Mutating a minibinder against a leucine-responsive regulatory protein

The surface this binder covers, on a leucine-responsive regulatory protein from Nocardiaceae, consists of a helix, a strand and the loop that follows the strand. It mixes nonpolar side chains with polar and charged ones. Every structure and binding effect described here comes from computation, and none has been measured.

The target sequence, possibly one domain of the full protein: MDDVSRRVELDDTDRRILAELTADGRVSMRVLADRLNLSRAHTYTRVDRLKDAGVIERFTVQVDHGASGLGTSAFIALSIRQDSWRSVSEGLRSMEFVDHFSLLGGDFDVLVLIRTPDNESLRQVVLEGLQSLDGVRATRTWLIFDEDRGGLGRTAPPTER

The starting sequence of the 63-residue minibinder: RLIVVEIRQKEIEEGIERLKRLKAESKGRLAKKFEHAIDHLKLYLPAGSDIPYDFVFTFREDN

Computed backbone of the complex, before any changes:
């Protein structure tokens, strides 16, 4: 799809709305409007537009993975055969314990974030899951000991317009 | 300080012994992280694969 590029332009109000919802996705339209010093109708219209345009993908929850039973996490770098990206990515999308993956340039081709219940599950994901994907030529495992979240999206730029 | 341990598939037994020595010289959270890495590697002792796998563990000393 040659025209998959995003065409939506976000103004400062849109960015403030996104920041508020990123910080608290359960905020009511009334409270959101008050914080932004906007009418409820104006605020509702903007949130709807952001949803319709796909800028807001969905409302969901942020989960502490350890508390939910996924106590073992790792980054796994994959080296893959040059022509295997599509089949590898399709396989990764179907795997239960894959949180996130990215195509890279450099020494490794794909970086995968895996969250599992325990070490045995992680071993199975690597040896029986990832290494069974057609085109995977090697894996390297970084076991995660500590992890924290950054502040992405929770701080709006100053509104100057 | 960072302690980086890279362990290749054929070096798992030696890797475990190195981690045991590092654990013996540490305490608290750091010792538990070394133990976690040891427990993980032990699961690969009976395993074999034609596709190479290796590990990189990074530890922060005293923090």
């Amino acid at each position: 799809m040659d025209d998959v590029s995003r065409r939506v332009e976000l103004d400062d109000t849109d960015r403030r709305i996104l920041a508020e919802l990123t910080a608290d996705g359960r905020v009511s339209m009334r409270v959101l409007a008050d914080r932004l010093n906007l009418s409820r109708a104006h605020t509702y219209t903007r949130v709807d537009r952001l949803k319709d345009a796909g800028v807001i993908e969905r409302f969901t929850v942020q989960v502490d993975h350890g508390a939910s039973g996924l106590g073992t996490s790792a980054f796994i770098a994959l080296s893959i055969r040059q022509d295997s990206w599509r089949s590898v990515s399709e396989g990764l999308r179907s795997m239960e314990f894959v949180d996130h993956f990215s195509l890279l340039g450099g020494d490794f081709d794909v970086l995968v974030l895996i969250r599992t219940p325990d070490n045995e599950s992680l071993r199975q994901v690597v040896l029986e899951g990832l290494q069974s994907l057609d085109g995977v030529r090697a894996t390297r495992t970084w076991l995660i000991f500590d992890e924290d979240r950054g502040g992405l999206g929770r701080t709006a730029p100053p509104t100057e317009r | 300080r960072l302690i980086v341990v890279e362990i290749r598939q054929k070096e798992i037994e030696e890797g475990i012994e190195r981690l045991k020595r590092l654990k013996a010289e540490s305490k608290g959270r750091l010792a538990k992280k070394f133990e976690h890495a040891i427990d993980h590697l032990k699961l690969y002792l009976p395993a074999g694969s034609d596709i190479p796998y290796d590990f990189v563990f990074t530890f922060r000393e005293d923090n």

In the starting model, the binder's second helix runs from the target's F145 and D146 across L143 to the helical residues N119, L122 and R123. A binder loop passes the target's Q131, and the binder's second strand pairs with the target's strand at T139 and T141. Each mutant is made from the working design, meaning the best design so far, and compared with it. Mutations are always in the binder.

1. With R to K at position 29 and H to L at position 40 in place, the target is predicted to be engaged far better than by the starting design. Both positions lie in the second helix. H40 packed against the target's N119, L122 and L143 and hydrogen-bonded to N119. L40 keeps the packing without that bond, while the binder's H36 gains a backbone hydrogen bond to N119. K29 loses arginine's salt bridge to the target's D146. A nonpolar side chain plausibly suits the target's leucines better than histidine does, although the two mutations are not tested apart. Both are carried into the working design.

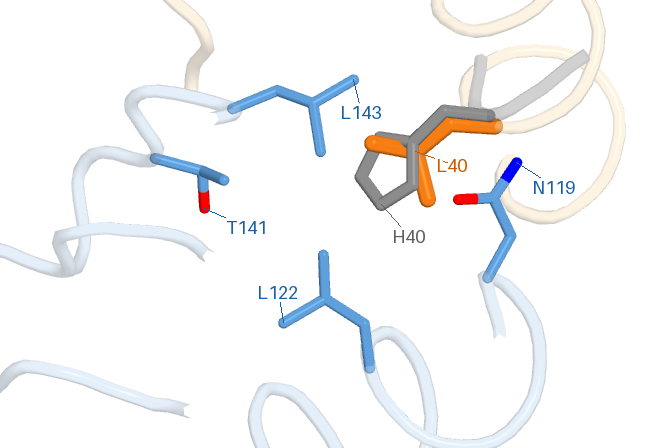
H to L at position 40 beside the target's N119, L122, T141 and L143, with the old side chain gray, the new one orange and target residues blue. Here and below, any dashes link polar atoms that lie close in one sampled model; some don't hold up in repeat predictions, and the text doesn't count them.

2. The pairing of A to G at position 37 and I to T at position 51 is predicted to reduce affinity relative to the working design. In the second helix, A37 grazed the target's L143 and F145, and G37 grazes only L143. In the loop, T51 keeps isoleucine's backbone hydrogen bond to the target's Q131 and its packing on Q131 and R137. With the contacts so similar, the cost may come from glycine's tendency to loosen helices or threonine's smaller nonpolar surface. Neither mutation is kept.

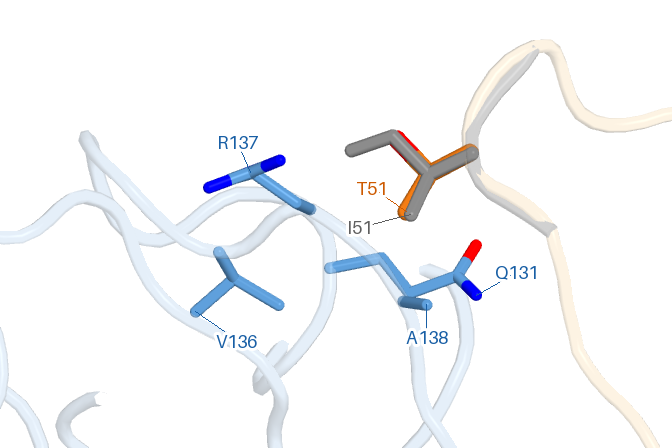
I to T at position 51, with the target's Q131, V136, R137 and A138.

3. For the mutant with A to Y at position 37 and Y to F at position 53, engagement with the target likely fades sharply. Y37 packs on the target's L143 and F145, and F53, in the second strand, rests on the target's L127 as tyrosine did. However, the binder's F57 and F59 both lose their packing on F145. The bulky new tyrosine may crowd them out, so that one contact is bought at the expense of others. The working design stands.

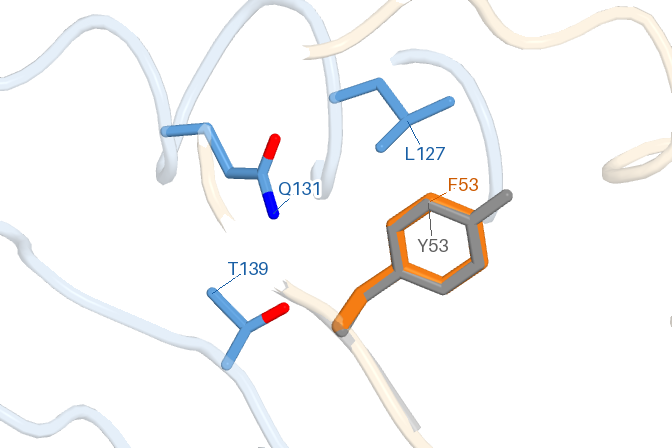
Y to F at position 53, with the target's L127, Q131 and T139.

4. For K to D at position 33 with Y to F at position 44, the computed effect on binding is favorable. Both sit in the second helix. D33 still packs on the target's F145 but gives up lysine's salt bridge to D146, which offers no obvious reason for a gain. F44 keeps tyrosine's packing on the target's R123 and L127 and adds V126. Without the hydroxyl, the ring may settle more easily against these nonpolar surfaces, though its share of the benefit is unknown. This mutant becomes the working design.

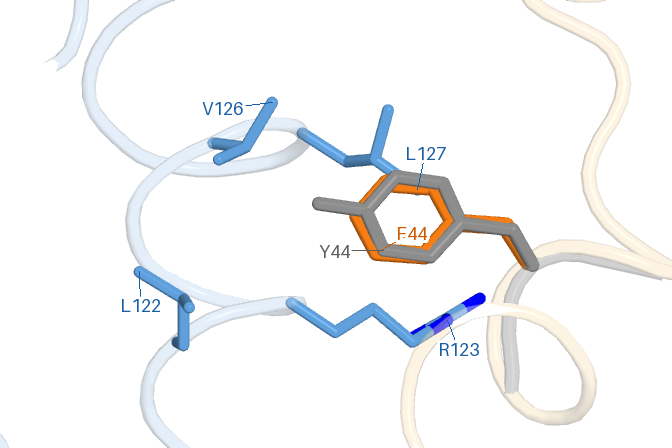
Y to F at position 44, with the target's L122, R123, V126 and L127.

5. With A to Y at position 47 and D to L at position 54, the model suggests the binder may well hold the target less avidly. Y47, in the loop, packs on the target's R123 and L127, which alanine only brushed. L54 preserves the backbone pairing with the target's T139 and T141 and still lies against R140, but cannot form aspartate's salt bridge to it. The binder's P52 also loses its backbone hydrogen bond to the target's Q131. The added packing apparently fails to repay these polar losses, and the mutant is dropped.

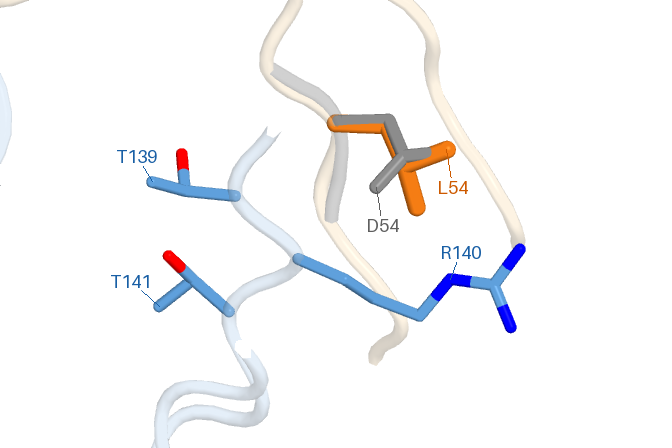
D to L at position 54, with the target's T139, R140 and T141.

6. With D to E at position 33 and F to M at position 57 in place, the target is expected to be engaged less well than by the working design. E33 packs on the target's F145 just as D33 did. In the second strand, F57 lay against both L143 and F145 of the target, whereas M57 reaches only L143. A flexible methionine is probably a poor substitute for a broad ring next to another aromatic residue. Both mutations are set aside.

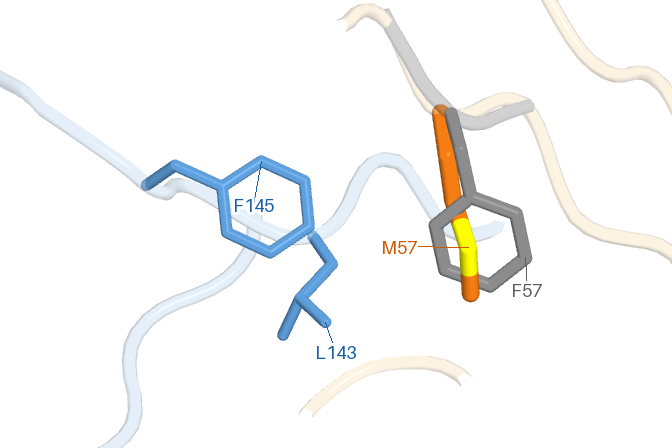
F to M at position 57, with the target's L143 and F145.

7. Combining E to A at position 13 with K to R at position 27 is predicted to leave affinity about the same. Position 13 is in the first helix and position 27 in a loop. Neither makes steady contact with the target before or after mutation, which fits the lack of effect. The working design is retained.

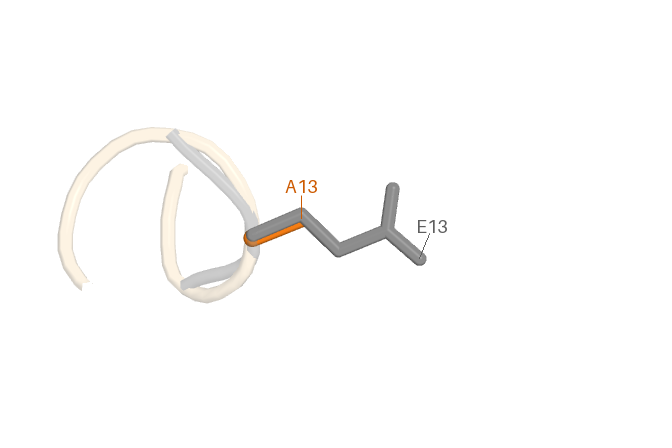
E to A at position 13, with no target residue close enough to be drawn.

8. For the mutant with E to F at position 6 and H to N at position 36, engagement likely remains steady. In the first strand, F6 replaces a salt bridge to the target's R140 with packing on the same residue. N36 keeps histidine's hydrogen bonding to the target's N119 but no longer packs on L143, and the binder's D39 gains a hydrogen bond to N119. These gains and losses may roughly cancel. Neither mutation is adopted.

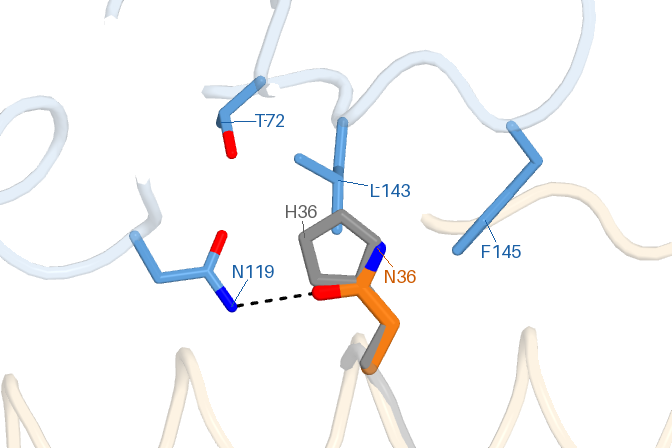
H to N at position 36, with the target's T72, N119, L143 and F145.

9. For E to K at position 6 with Y to V at position 53, the predicted effect on binding is unfavorable. K6 puts a positive charge where glutamate paired with the target's R140, and makes no steady contact. Y53 packed on the target's L127, but the shorter valine only skims V126, L127, Q131 and T139. The binder's I51 picks up packing on the target's A138, apparently too little to compensate. The working design is unchanged.

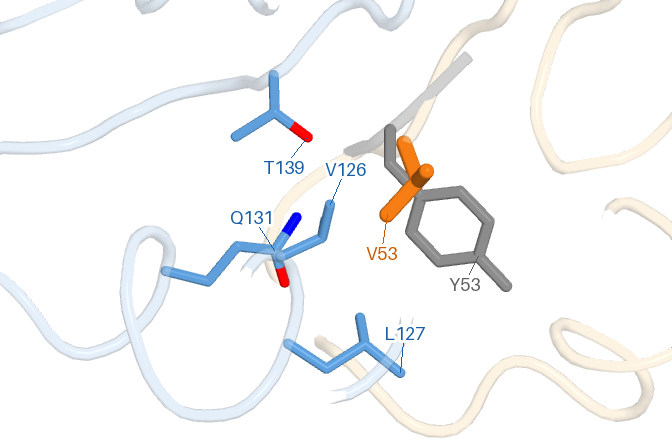
Y to V at position 53, with the target's V126, L127, Q131 and T139.

10. With I to T at position 51 and F to L at position 55, the modelled binder may well grip the target less tightly. T51 again keeps its contacts with the target's Q131 and R137, and L55, in the second strand, still packs on the target's T141. The binder's P52, however, loses its backbone hydrogen bond to Q131. Smaller side chains may support the loop and strand less firmly while touching the same partners. This mutant is discarded.

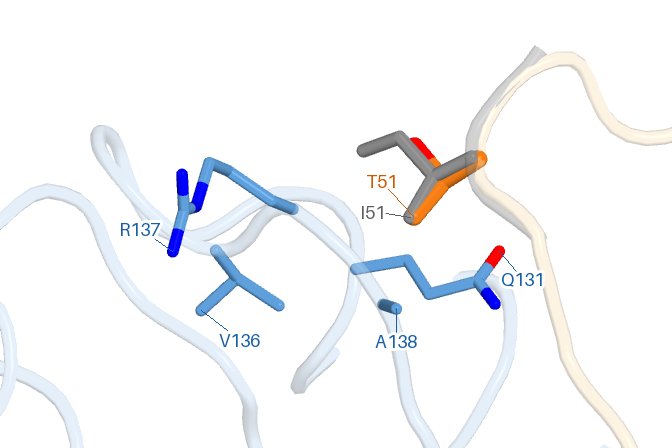
I to T at position 51, with the target's Q131, V136, R137 and A138.

11. With D to Y at position 33 and L to I at position 43 in place, predicted engagement falls below that of the working design. Y33 finds no partner beyond the target's F145. In the second helix, L43 packed on the target's N119 and E120 and made a backbone hydrogen bond to R123. I43 packs on all three but lacks the bond, and the binder's H36 loses its backbone hydrogen bond to N119. Isoleucine branches close to the backbone and may shift how the helix sits. Neither mutation is carried forward.

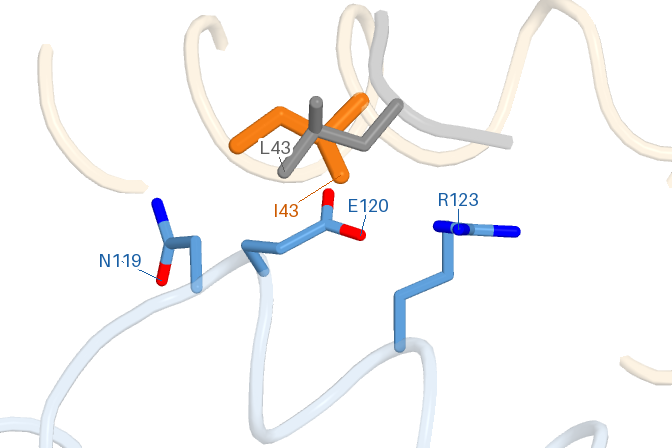
L to I at position 43, with the target's N119, E120 and R123.

12. Introducing K to M at position 29 and I to A at position 51 is expected to lower affinity. K29 had only glancing contact with the target's F145 and D146, and M29 has no steady contact. A51 retains the backbone hydrogen bond to the target's Q131 and packing on Q131 and R137. The contacts explain little, but alanine, like threonine, offers less nonpolar surface than isoleucine. The working design stays.

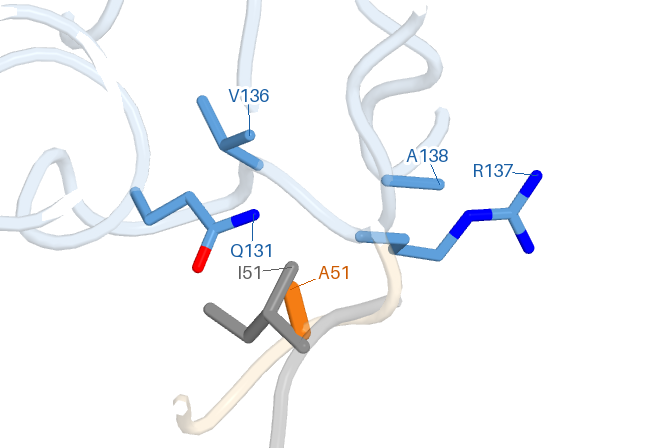
I to A at position 51, with the target's Q131, V136, R137 and A138.

13. For the mutant with L to M at position 43 and F to W at position 59, engagement likely weakens. M43 packs on the target's N119, E120 and R123 but, like I43, lacks the backbone hydrogen bond to R123. W59, in the second strand, packs on the target's F145 as phenylalanine did. The binder's A37 gains packing on F145 and its D39 a hydrogen bond to N119, yet there is no net benefit. Since unbranched methionine also loses the R123 bond, leucine's particular shape may be what matters. The mutant is not kept.

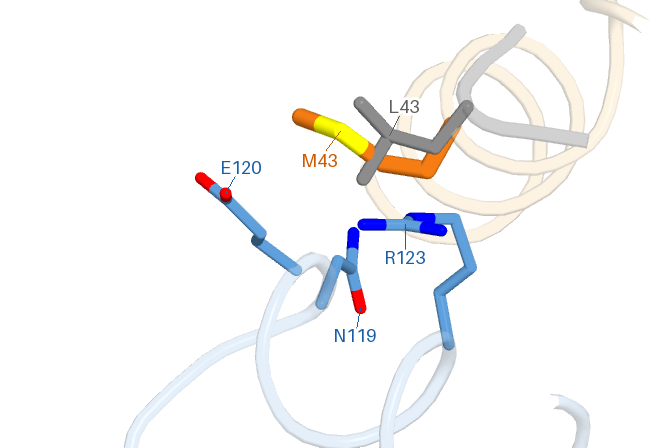
L to M at position 43, with the target's N119, E120 and R123.

14. For L to F at position 40 with F to N at position 55, the computed effect is strongly unfavorable. F40 keeps the target's N119 and L122 but trades L143 for T141, which N55 now scarcely reaches. The binder's H36 loses its backbone hydrogen bond to N119, and its F44 loses the target's V126. New packing appears, of H36 on the target's F145 and of the binder's I51 and P52 on A138. This rearrangement suggests that the ring is too large for position 40, while polar asparagine may leave a gap at position 55. The working design holds.

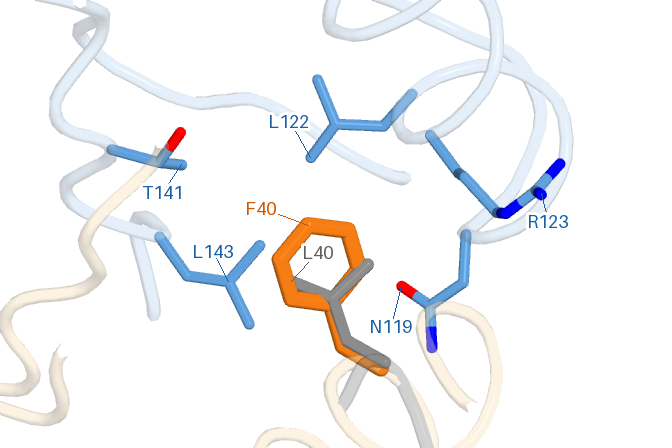
L to F at position 40, with the target's N119, L122, R123, T141 and L143.

15. With F to H at position 44 and S to G at position 49, the binder may well bind less avidly, according to the model. H44 packs on the target's R123 and L127 but, like the original tyrosine, misses V126. In the loop, G49 cannot make serine's hydrogen bond to the target's Q131, and the binder's P52 loses its backbone bond there too. The binder's D39 gains a hydrogen bond to N119 and its I51 packs on A138, but the more polar ring and looser hold on Q131 probably outweigh this. Both mutations are dropped.

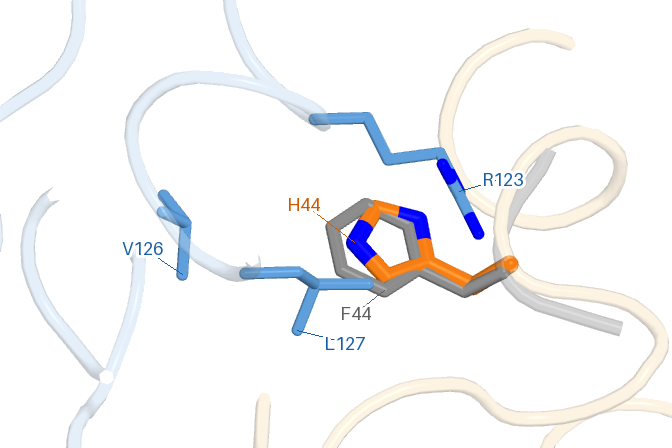
F to H at position 44, with the target's R123, V126 and L127.

16. With P to K at position 52 and Y to M at position 53 in place, the target is predicted to be held less well. K52 keeps the backbone pairing with the target's T139 and packs on A138, as the binder's I51 now does, but both positions lose their backbone hydrogen bonds to Q131. M53 still packs on the target's L127. Proline's rigidity may help present the loop backbone to Q131. The working design is retained.

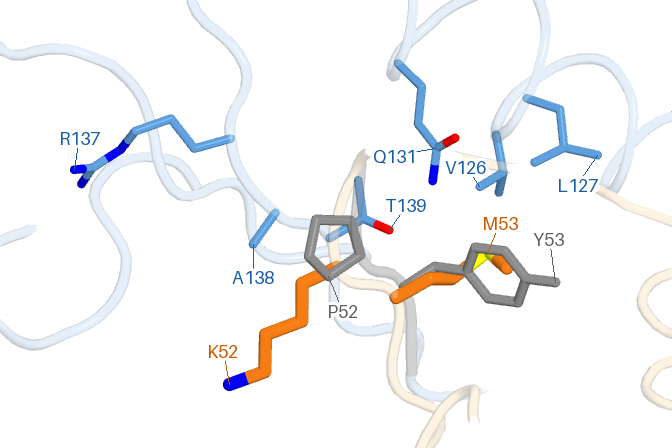
P to K at position 52 and Y to M at position 53, with the target's V126, L127, Q131, R137, A138 and T139.

17. Making L to N at position 40 and V to M at position 56 is predicted to reduce affinity greatly. N40 hydrogen-bonds to the target's N119 and packs on it, but leaves L122 and L143, and the binder's H36 loses its backbone bond to N119. In the second strand, M56 keeps valine's packing on the target's R140 and W142 and its backbone pairing with T141. The likelier cause is therefore position 40, where a hydrogen bond seems a poor exchange for nonpolar packing. The mutant is set aside.

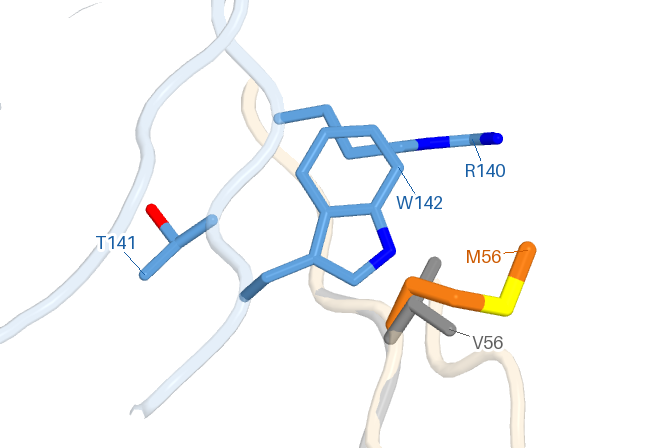
V to M at position 56, with the target's R140, T141 and W142.

18. For the mutant with L to P at position 40 and T to Y at position 58, engagement likely falls steeply. P40 packs only on the target's N119, losing L122 and L143. The binder's H36 loses its hydrogen bonding to N119 and packs on F145 in place of L143. In the second strand, Y58 packs on the target's W142, whereas threonine only grazed F145. Proline cannot donate a backbone hydrogen bond and probably distorts the helix more than this new contact can offset. Neither mutation is kept.

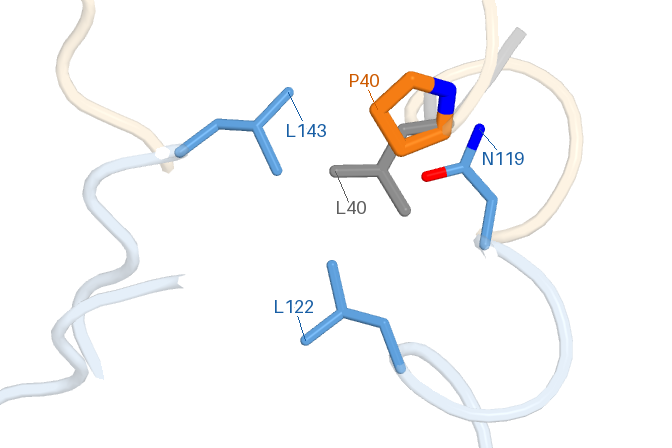
L to P at position 40, with the target's N119, L122 and L143.

The best design overall is mutant 4, which carries R to K at position 29, K to D at position 33, H to L at position 40 and Y to F at position 44. It is predicted to bind far better than the starting design, and its interface is modelled with confidence.

Its sequence: RLIVVEIRQKEIEEGIERLKRLKAESKGKLAKDFEHAIDLLKLFLPAGSDIPYDFVFTFREDN

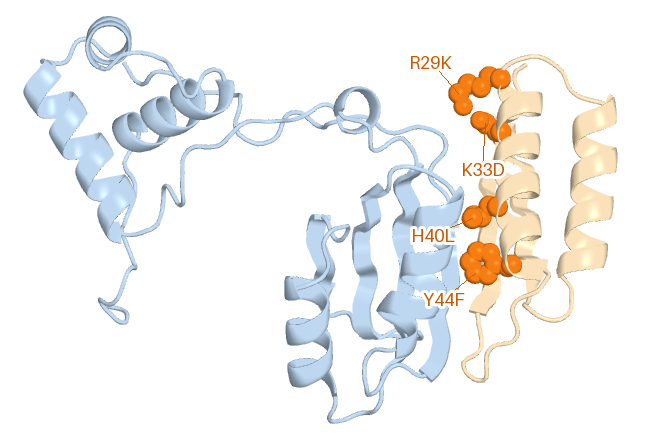
The whole final complex, with the target pale blue, the binder pale orange and the side chains that differ from the start as orange spheres.

Because the mutations came in pairs, preferences at single positions remain inferences. On the binder's helix, the predictions favor a medium-sized nonpolar side chain at position 40, with leucine reaching the target's L122 and L143, and phenylalanine at position 44 against V126 and L127. They also favor leucine at position 43 beside the target's R123 and a hydrogen-bonding residue at position 36 facing N119.

In the binder's loop, the favored arrangement keeps S49, I51 and P52 hydrogen-bonded to the target's Q131. Along the strand, it keeps the backbone pairing with the target's T139 and T141, an acidic residue at position 54 opposite R140, and aromatic rings at positions 53, 55, 57 and 59 against L127, T141, L143 and F145.

The predictions argue against a bulky, polar or helix-breaking residue at position 40, a large ring at position 37, a smaller side chain at position 51 and a positive charge near the target's R140. New contacts seem to be worth little on this surface when they cost the existing packing or the hydrogen bonds to N119, R123 and Q131.